A binder for this cyclophilin-like fold protein has to deal with a mixed surface, where aromatic rings lie among charged and polar groups across strands and loops. Covering greasy surface generally pays, but any polar group that loses its water along the way needs a new partner.

Target sequence: MVITVGQQDFIAKFYENEASKHLINQMPFTLTMSDLNNNEKYYRFSENLPEMTTERPEIIHEGEIMSWNSHTLVLFYQTFTNPYGGYSRIGVIEDPAGLREAMGEEDVEVVFSLENTRE

The starting minibinder, 64 residues long: SVDLSGFTLEQVQALMRIARRNMKGYRAEIAKDPNDQFWKLRLAQTEDFHQDLIRAEAELLRQQ

All structures and outcomes here are computed predictions, and none has been tested at the bench. Each mutant is made from the running best and compared with it. At first that is the starting design, which has no reliable placement on the target.

## Mutant 1: Gln45→Leu

In this binder, Gln45→Leu in helix 2 reduces predicted binding. An amide gives way to a branched hydrocarbon, but neither version docks convincingly, so contacts cannot explain the drop. The starting design stays.

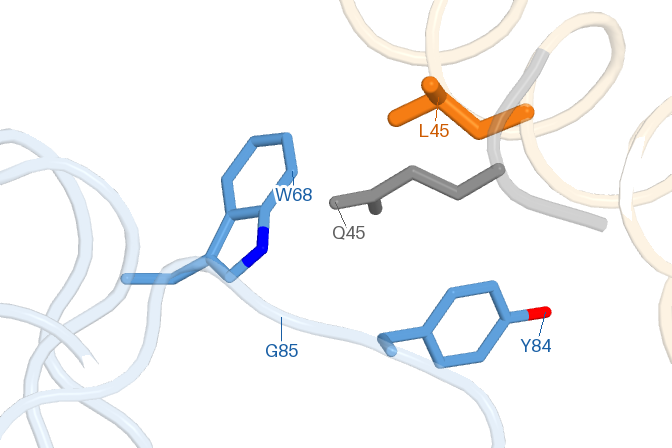
Gln45→Leu, with the old side chain gray, the new one orange, and target Trp68, Tyr84 and Gly85 blue. Only one of the repeated predictions is pictured each time, with dashes for its possible hydrogen bonds; the text follows the consensus of the predictions, so the two can differ.

## Mutant 2: Thr46→Tyr

For the Thr46→Tyr variant, the computed strength of binding shrinks. This puts a much larger side chain on helix 2, but with the binder's placement still uncertain, the cause is unclear. Thr46 stays.

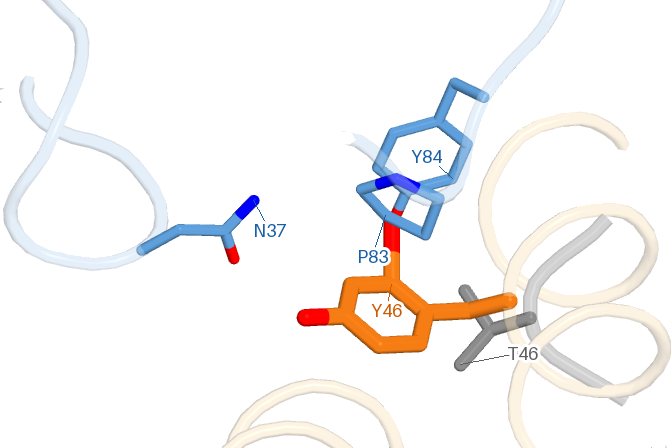
Thr46→Tyr beside target Asn37, Pro83 and Tyr84.

## Mutant 3: Asn22→Gln

The Asn22→Gln replacement in helix 1 boosts predicted affinity. The binder now takes up a well-defined position, with Gln22 resting against target Asn37 and hydrogen bonding to target Tyr84. The extra methylene plausibly lets the same amide chemistry reach its partner. This becomes the running best.

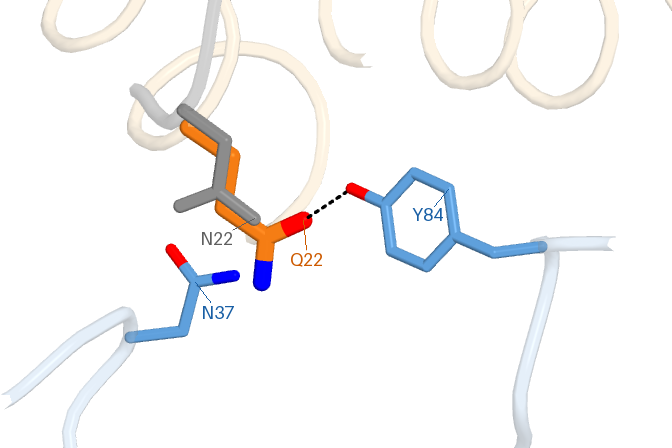
Asn22→Gln with target Asn37 and Tyr84.

## Mutant 4: Asp48→Glu

Modelling Asp48→Glu suggests essentially unchanged binding. Neither acid makes a lasting contact with the target from this helix 2 position. Elsewhere, binder Trp39 loses its contact with target Tyr42, apparently at little cost. The replacement is not kept.

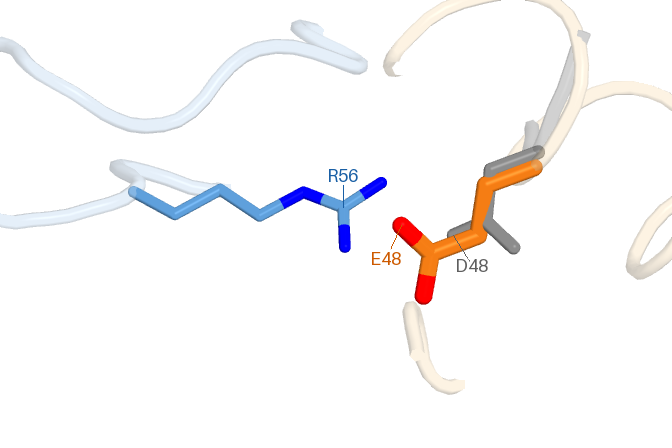
Asp48→Glu with target Arg56.

## Mutant 5: Leu41→Tyr

Leu41→Tyr is predicted to render the binder far less sticky. Leu41, on helix 2, lies against target Trp68, whereas the mutant has no dependable binding mode. The larger, stiffer ring may not fit there, and leucine stays.

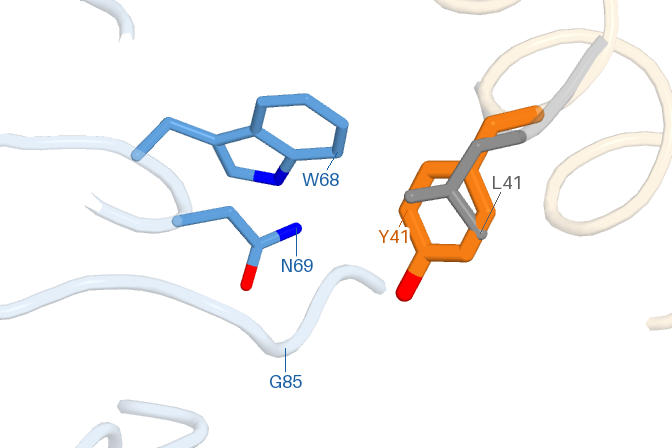
Leu41→Tyr beside target Trp68, Asn69 and Gly85.

## Mutant 6: Arg42→Glu

In this binder, Arg42→Glu sharply reduces predicted binding. From helix 2, Arg42 forms a salt bridge with target Glu40, lies against target Trp68 and Tyr84, and hydrogen bonds to target Tyr87. Glutamate leaves the complex ill-defined, probably because it is shorter and faces an acid with another acid. Arg42 stays.

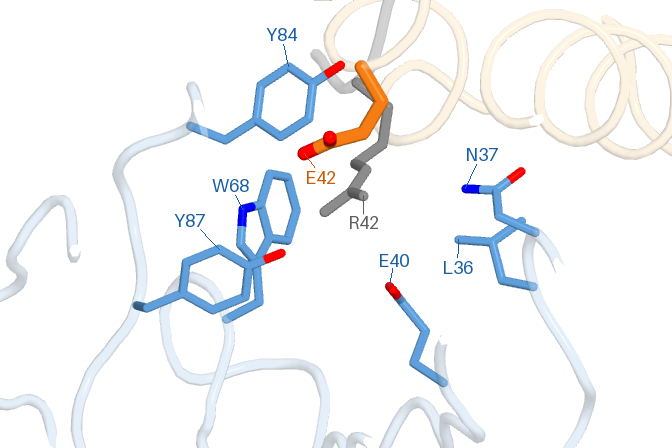
Arg42→Glu among target Glu40, Trp68, Tyr84 and Tyr87.

## Mutant 7: Phe38→Ile

The Phe38→Ile replacement severely compromises expected affinity and is dropped. Phe38, on helix 2, nestles among target Tyr42, Arg44, Trp68 and Thr72. With isoleucine the docking becomes uncertain, suggesting that a short, β-branched side chain cannot stand in for the flat ring.

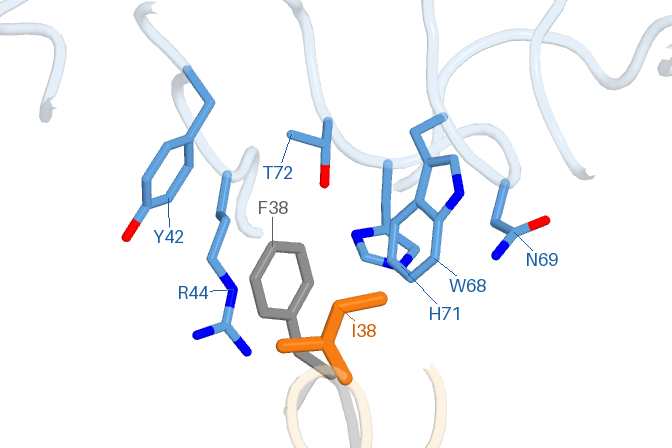
Phe38→Ile laid onto the earlier design's pose, with target Tyr42, Arg44, Trp68 and Thr72.

## Mutant 8: Phe49→Leu

Modelling Phe49→Leu suggests much poorer binding. Phe49, on helix 2, covers target Pro83, and the mutant finds no clear placement. Aromatic faces pair well with proline rings, an interaction that leucine may be unable to match. Phe49 stays.

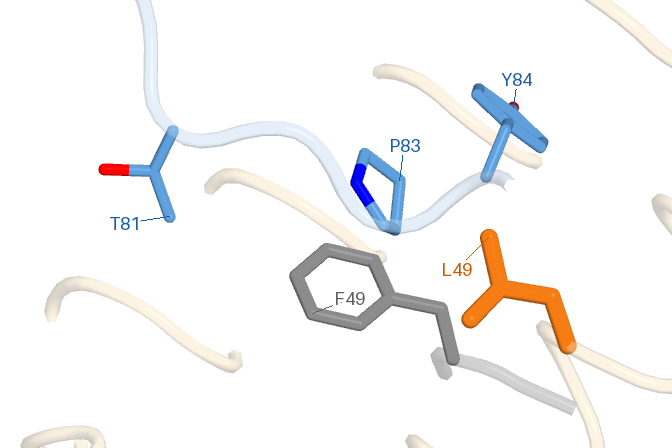
Phe49→Leu beside target Thr81, Pro83 and Tyr84.

## Mutant 9: Asp36→Gln

Asp36→Gln leaves the binder far less sticky in the prediction. Asp36 sits in a binder loop and forms a salt bridge with target Arg44. Neutral glutamine cannot supply that charge, which may be why no convincing complex emerges. The aspartate stays.

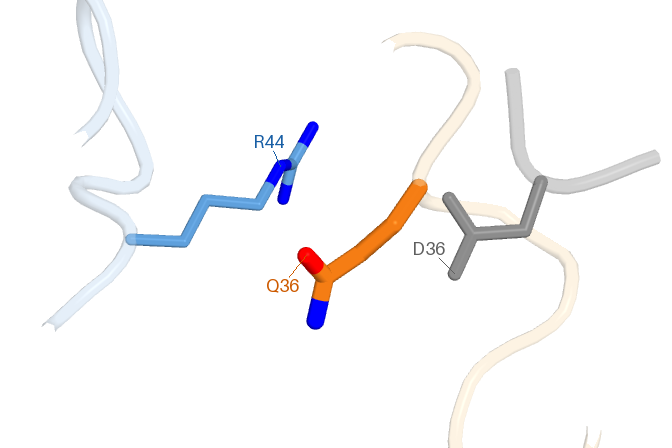
Asp36→Gln with target Arg44.

## Mutant 10: Phe38→Tyr

Here, Phe38→Tyr greatly reduces modelled binding and is discarded. The ring survives, yet the binder loses its defined position. The niche formed by target Tyr42, Arg44, Trp68 and Thr72 may lack either room or a partner for the added hydroxyl.

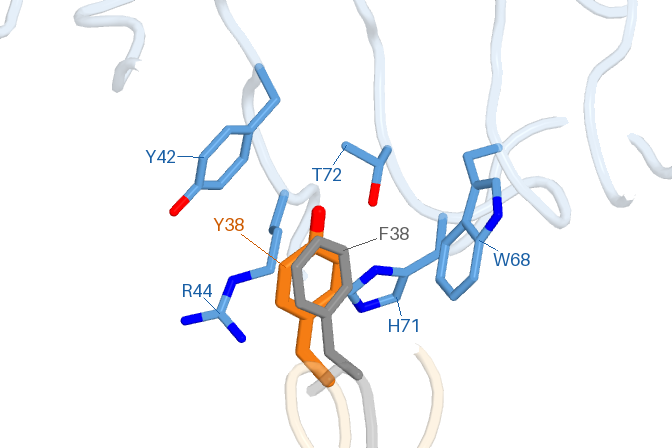
Phe38→Tyr among target Tyr42, Arg44, Trp68 and Thr72.

## Mutant 11: Phe38→Leu

For the Phe38→Leu variant, predicted binding strength shrinks steeply. Leucine is greasy and suits a helix, but it too gives no reliable docking. Taken with isoleucine and tyrosine, this suggests that the niche selects for phenylalanine's particular shape. Phe38 stays.

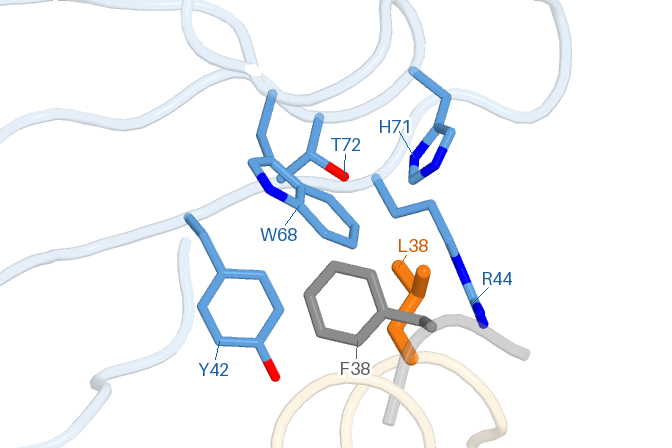
Phe38→Leu among target Tyr42, Arg44, Trp68 and Thr72.

## Mutant 12: Gln22→Phe

The Gln22→Phe replacement badly compromises computed affinity. Phenylalanine cannot reproduce glutamine's hydrogen bond to target Tyr84 and may crowd target Asn37, and the binder's placement becomes doubtful. Since asparagine also does worse, both polarity and reach seem to matter. Gln22 stays.

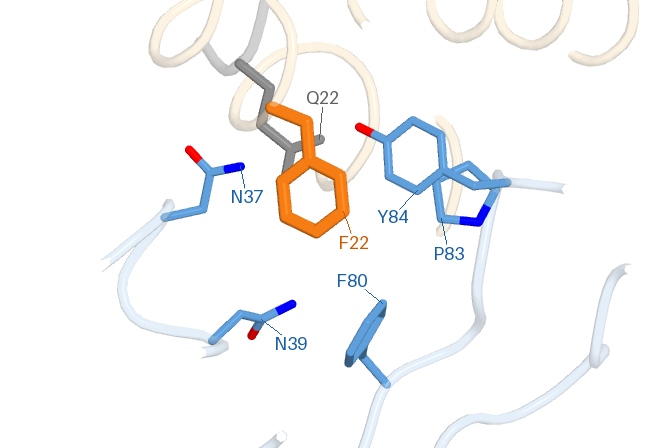
Gln22→Phe beside target Asn37, Asn39, Phe80, Pro83 and Tyr84.

## Mutant 13: Gln45→Ser

Modelling Gln45→Ser suggests about the same binding. Gln45 touches target Tyr84 and hydrogen bonds to the backbone of target Gly85. Serine keeps only the Tyr84 contact, so that hydrogen bond appears to be worth little. The running best is unchanged.

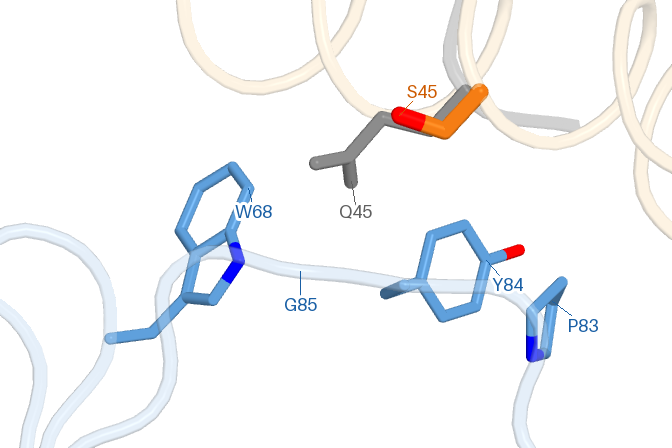
Gln45→Ser with target Trp68, Pro83, Tyr84 and Gly85.

## Mutant 14: Tyr26→Ser

Tyr26→Ser is expected to make the binder much less sticky. From helix 1, Tyr26 hydrogen bonds to target Asn37 and Tyr84 while leaning on the latter. The serine mutant has no settled position, presumably because it lacks the ring and its hydroxyl falls short. Tyr26 stays.

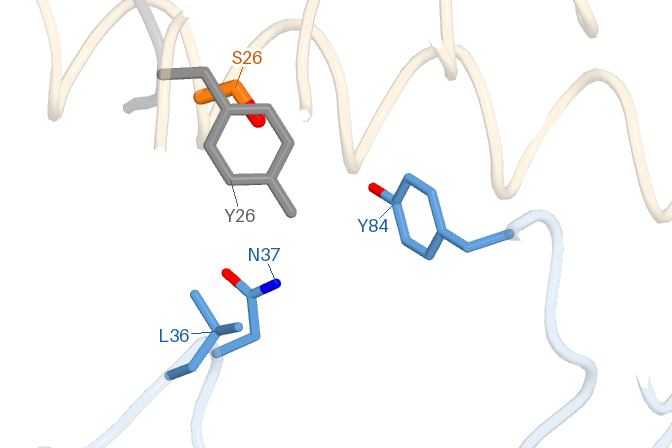
Tyr26→Ser beside target Leu36, Asn37 and Tyr84.

## Mutant 15: Gln45→Phe

In this binder, Gln45→Phe boosts predicted binding and is carried forward. The hydrogen bond to target Gly85 goes, and the ring instead lies against target Arg56, Tyr84 and Gly85. Broad, flat contact probably outweighs a bond that serine could also spare. Leucine fares worse in mutant 1, so greasiness alone may not suffice, although that design also lacks Gln22.

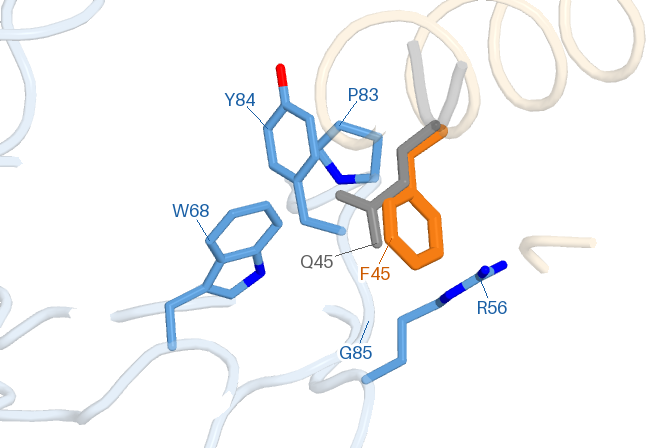
Gln45→Phe among target Arg56, Trp68, Tyr84 and Gly85.

## Mutant 16: Ile18→Lys

For the Ile18→Lys variant, the computed strength of binding grows. Ile18, on helix 1, has no consistent contact with the target, and lysine only grazes target Asn39 and Phe80. Such faint contacts don't explain the gain, but Lys18 joins the running best.

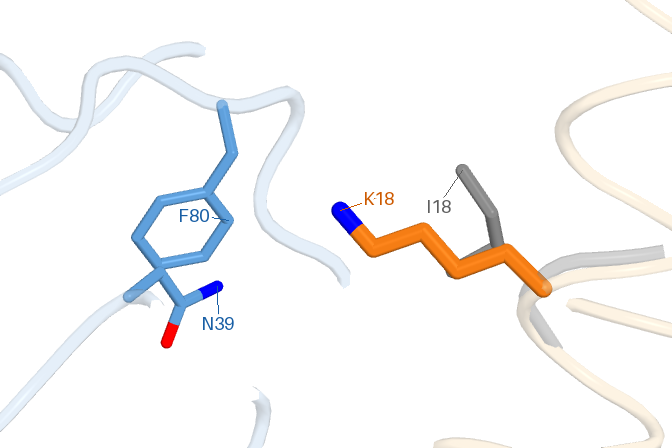
Ile18→Lys with target Asn39 and Phe80.

## Mutant 17: Val2→His

The Val2→His replacement leaves predicted affinity about where it is. Val2, in the binder's N-terminal loop, brushes target Arg56, Asn82 and Pro83, while histidine rests on Arg56 and hydrogen bonds to it. A bond from a mobile terminus may barely repay the cost of ordering it. Valine stays.

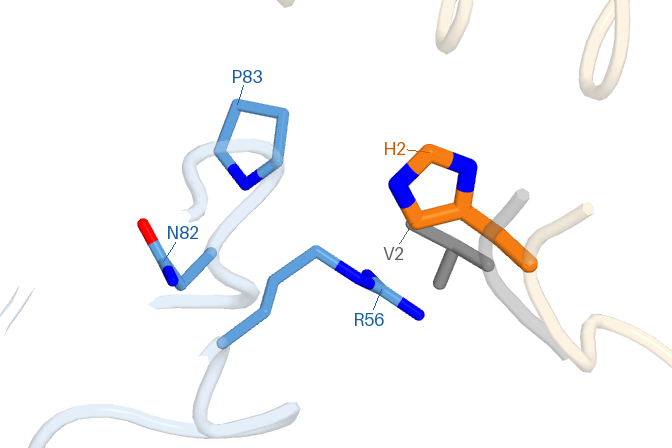
Val2→His with target Arg56, Asn82 and Pro83.

## Mutant 18: Arg42→Val

Modelling Arg42→Val suggests far poorer binding. Valine can offer neither the salt bridge to target Glu40 nor the hydrogen bond to target Tyr87, and no trustworthy complex results. With a neutral residue faring as poorly as the acid in broad terms, arginine's own charge and reach probably matter. It stays.

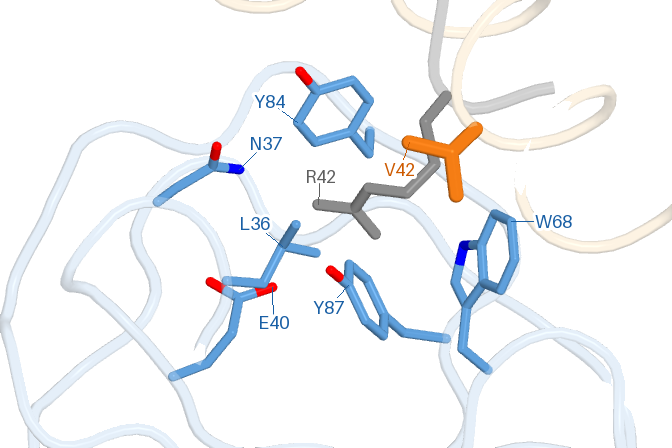
Arg42→Val among target Glu40, Trp68, Tyr84 and Tyr87.

## Mutant 19: Thr46→Leu

Thr46→Leu is predicted to render the binder stickier and is kept. Threonine's hydrogen bond to target Tyr84 is traded for nonpolar contact with target Pro83, and leucine is also the better helix former. Tyrosine may be too bulky here, though it is tried only in the starting design.

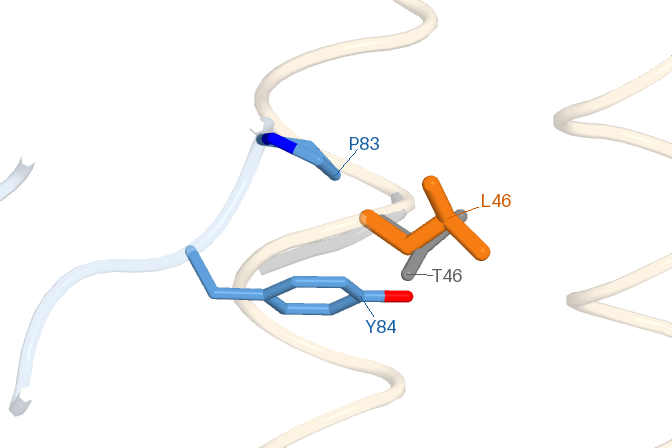
Thr46→Leu beside target Pro83 and Tyr84.

## What this target wants

The best design overall carries Ile18→Lys, Asn22→Gln, Gln45→Phe and Thr46→Leu. It is predicted to bind far better than the start, through a confidently modelled interface.

Final sequence: SVDLSGFTLEQVQALMRKARRQMKGYRAEIAKDPNDQFWKLRLAFLEDFHQDLIRAEAELLRQQ

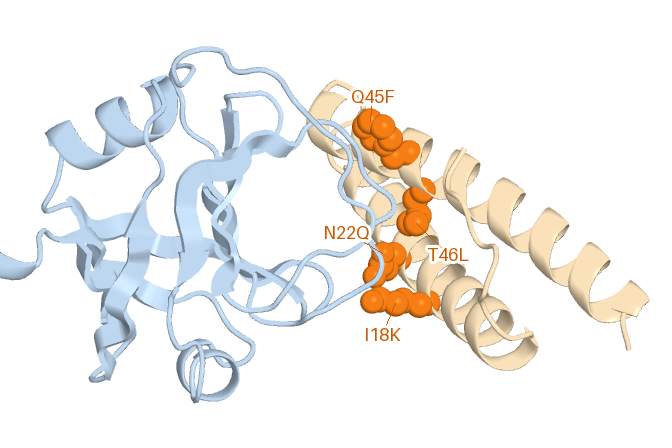
The final complex, with the target pale blue, the binder pale orange and the side chains that differ from the start as orange spheres.

The predictions favor a closely fitted nonpolar face on binder helix 2. Phe38 sits among target Tyr42, Arg44, Trp68 and Thr72, while binder Trp39 meets target Leu36 and binder Leu41 meets target Trp68. Further along, Phe45 ends up against target Trp68, Tyr84 and Gly85, and the binder's Leu46 and Phe49 share target Pro83.

They also favor polar groups with matching charge and enough reach. Binder Arg42 pairs with target Glu40 and Tyr87, and binder Asp36 with target Arg44. On helix 1, Gln22 and Tyr26 both engage target Asn37 and Tyr84, and binder Lys18 is preferred for reasons that remain unclear.

In the binder, the predictions argue against removing the charge at 36 or 42, swapping the rings at 26, 38 or 49 for smaller side chains, and putting tyrosine at 38 or 41 or phenylalanine at 22. Nor do they reward every hydrogen bond: adding one at position 2 changes little, and at 45 and 46 well-fitted nonpolar side chains come out ahead.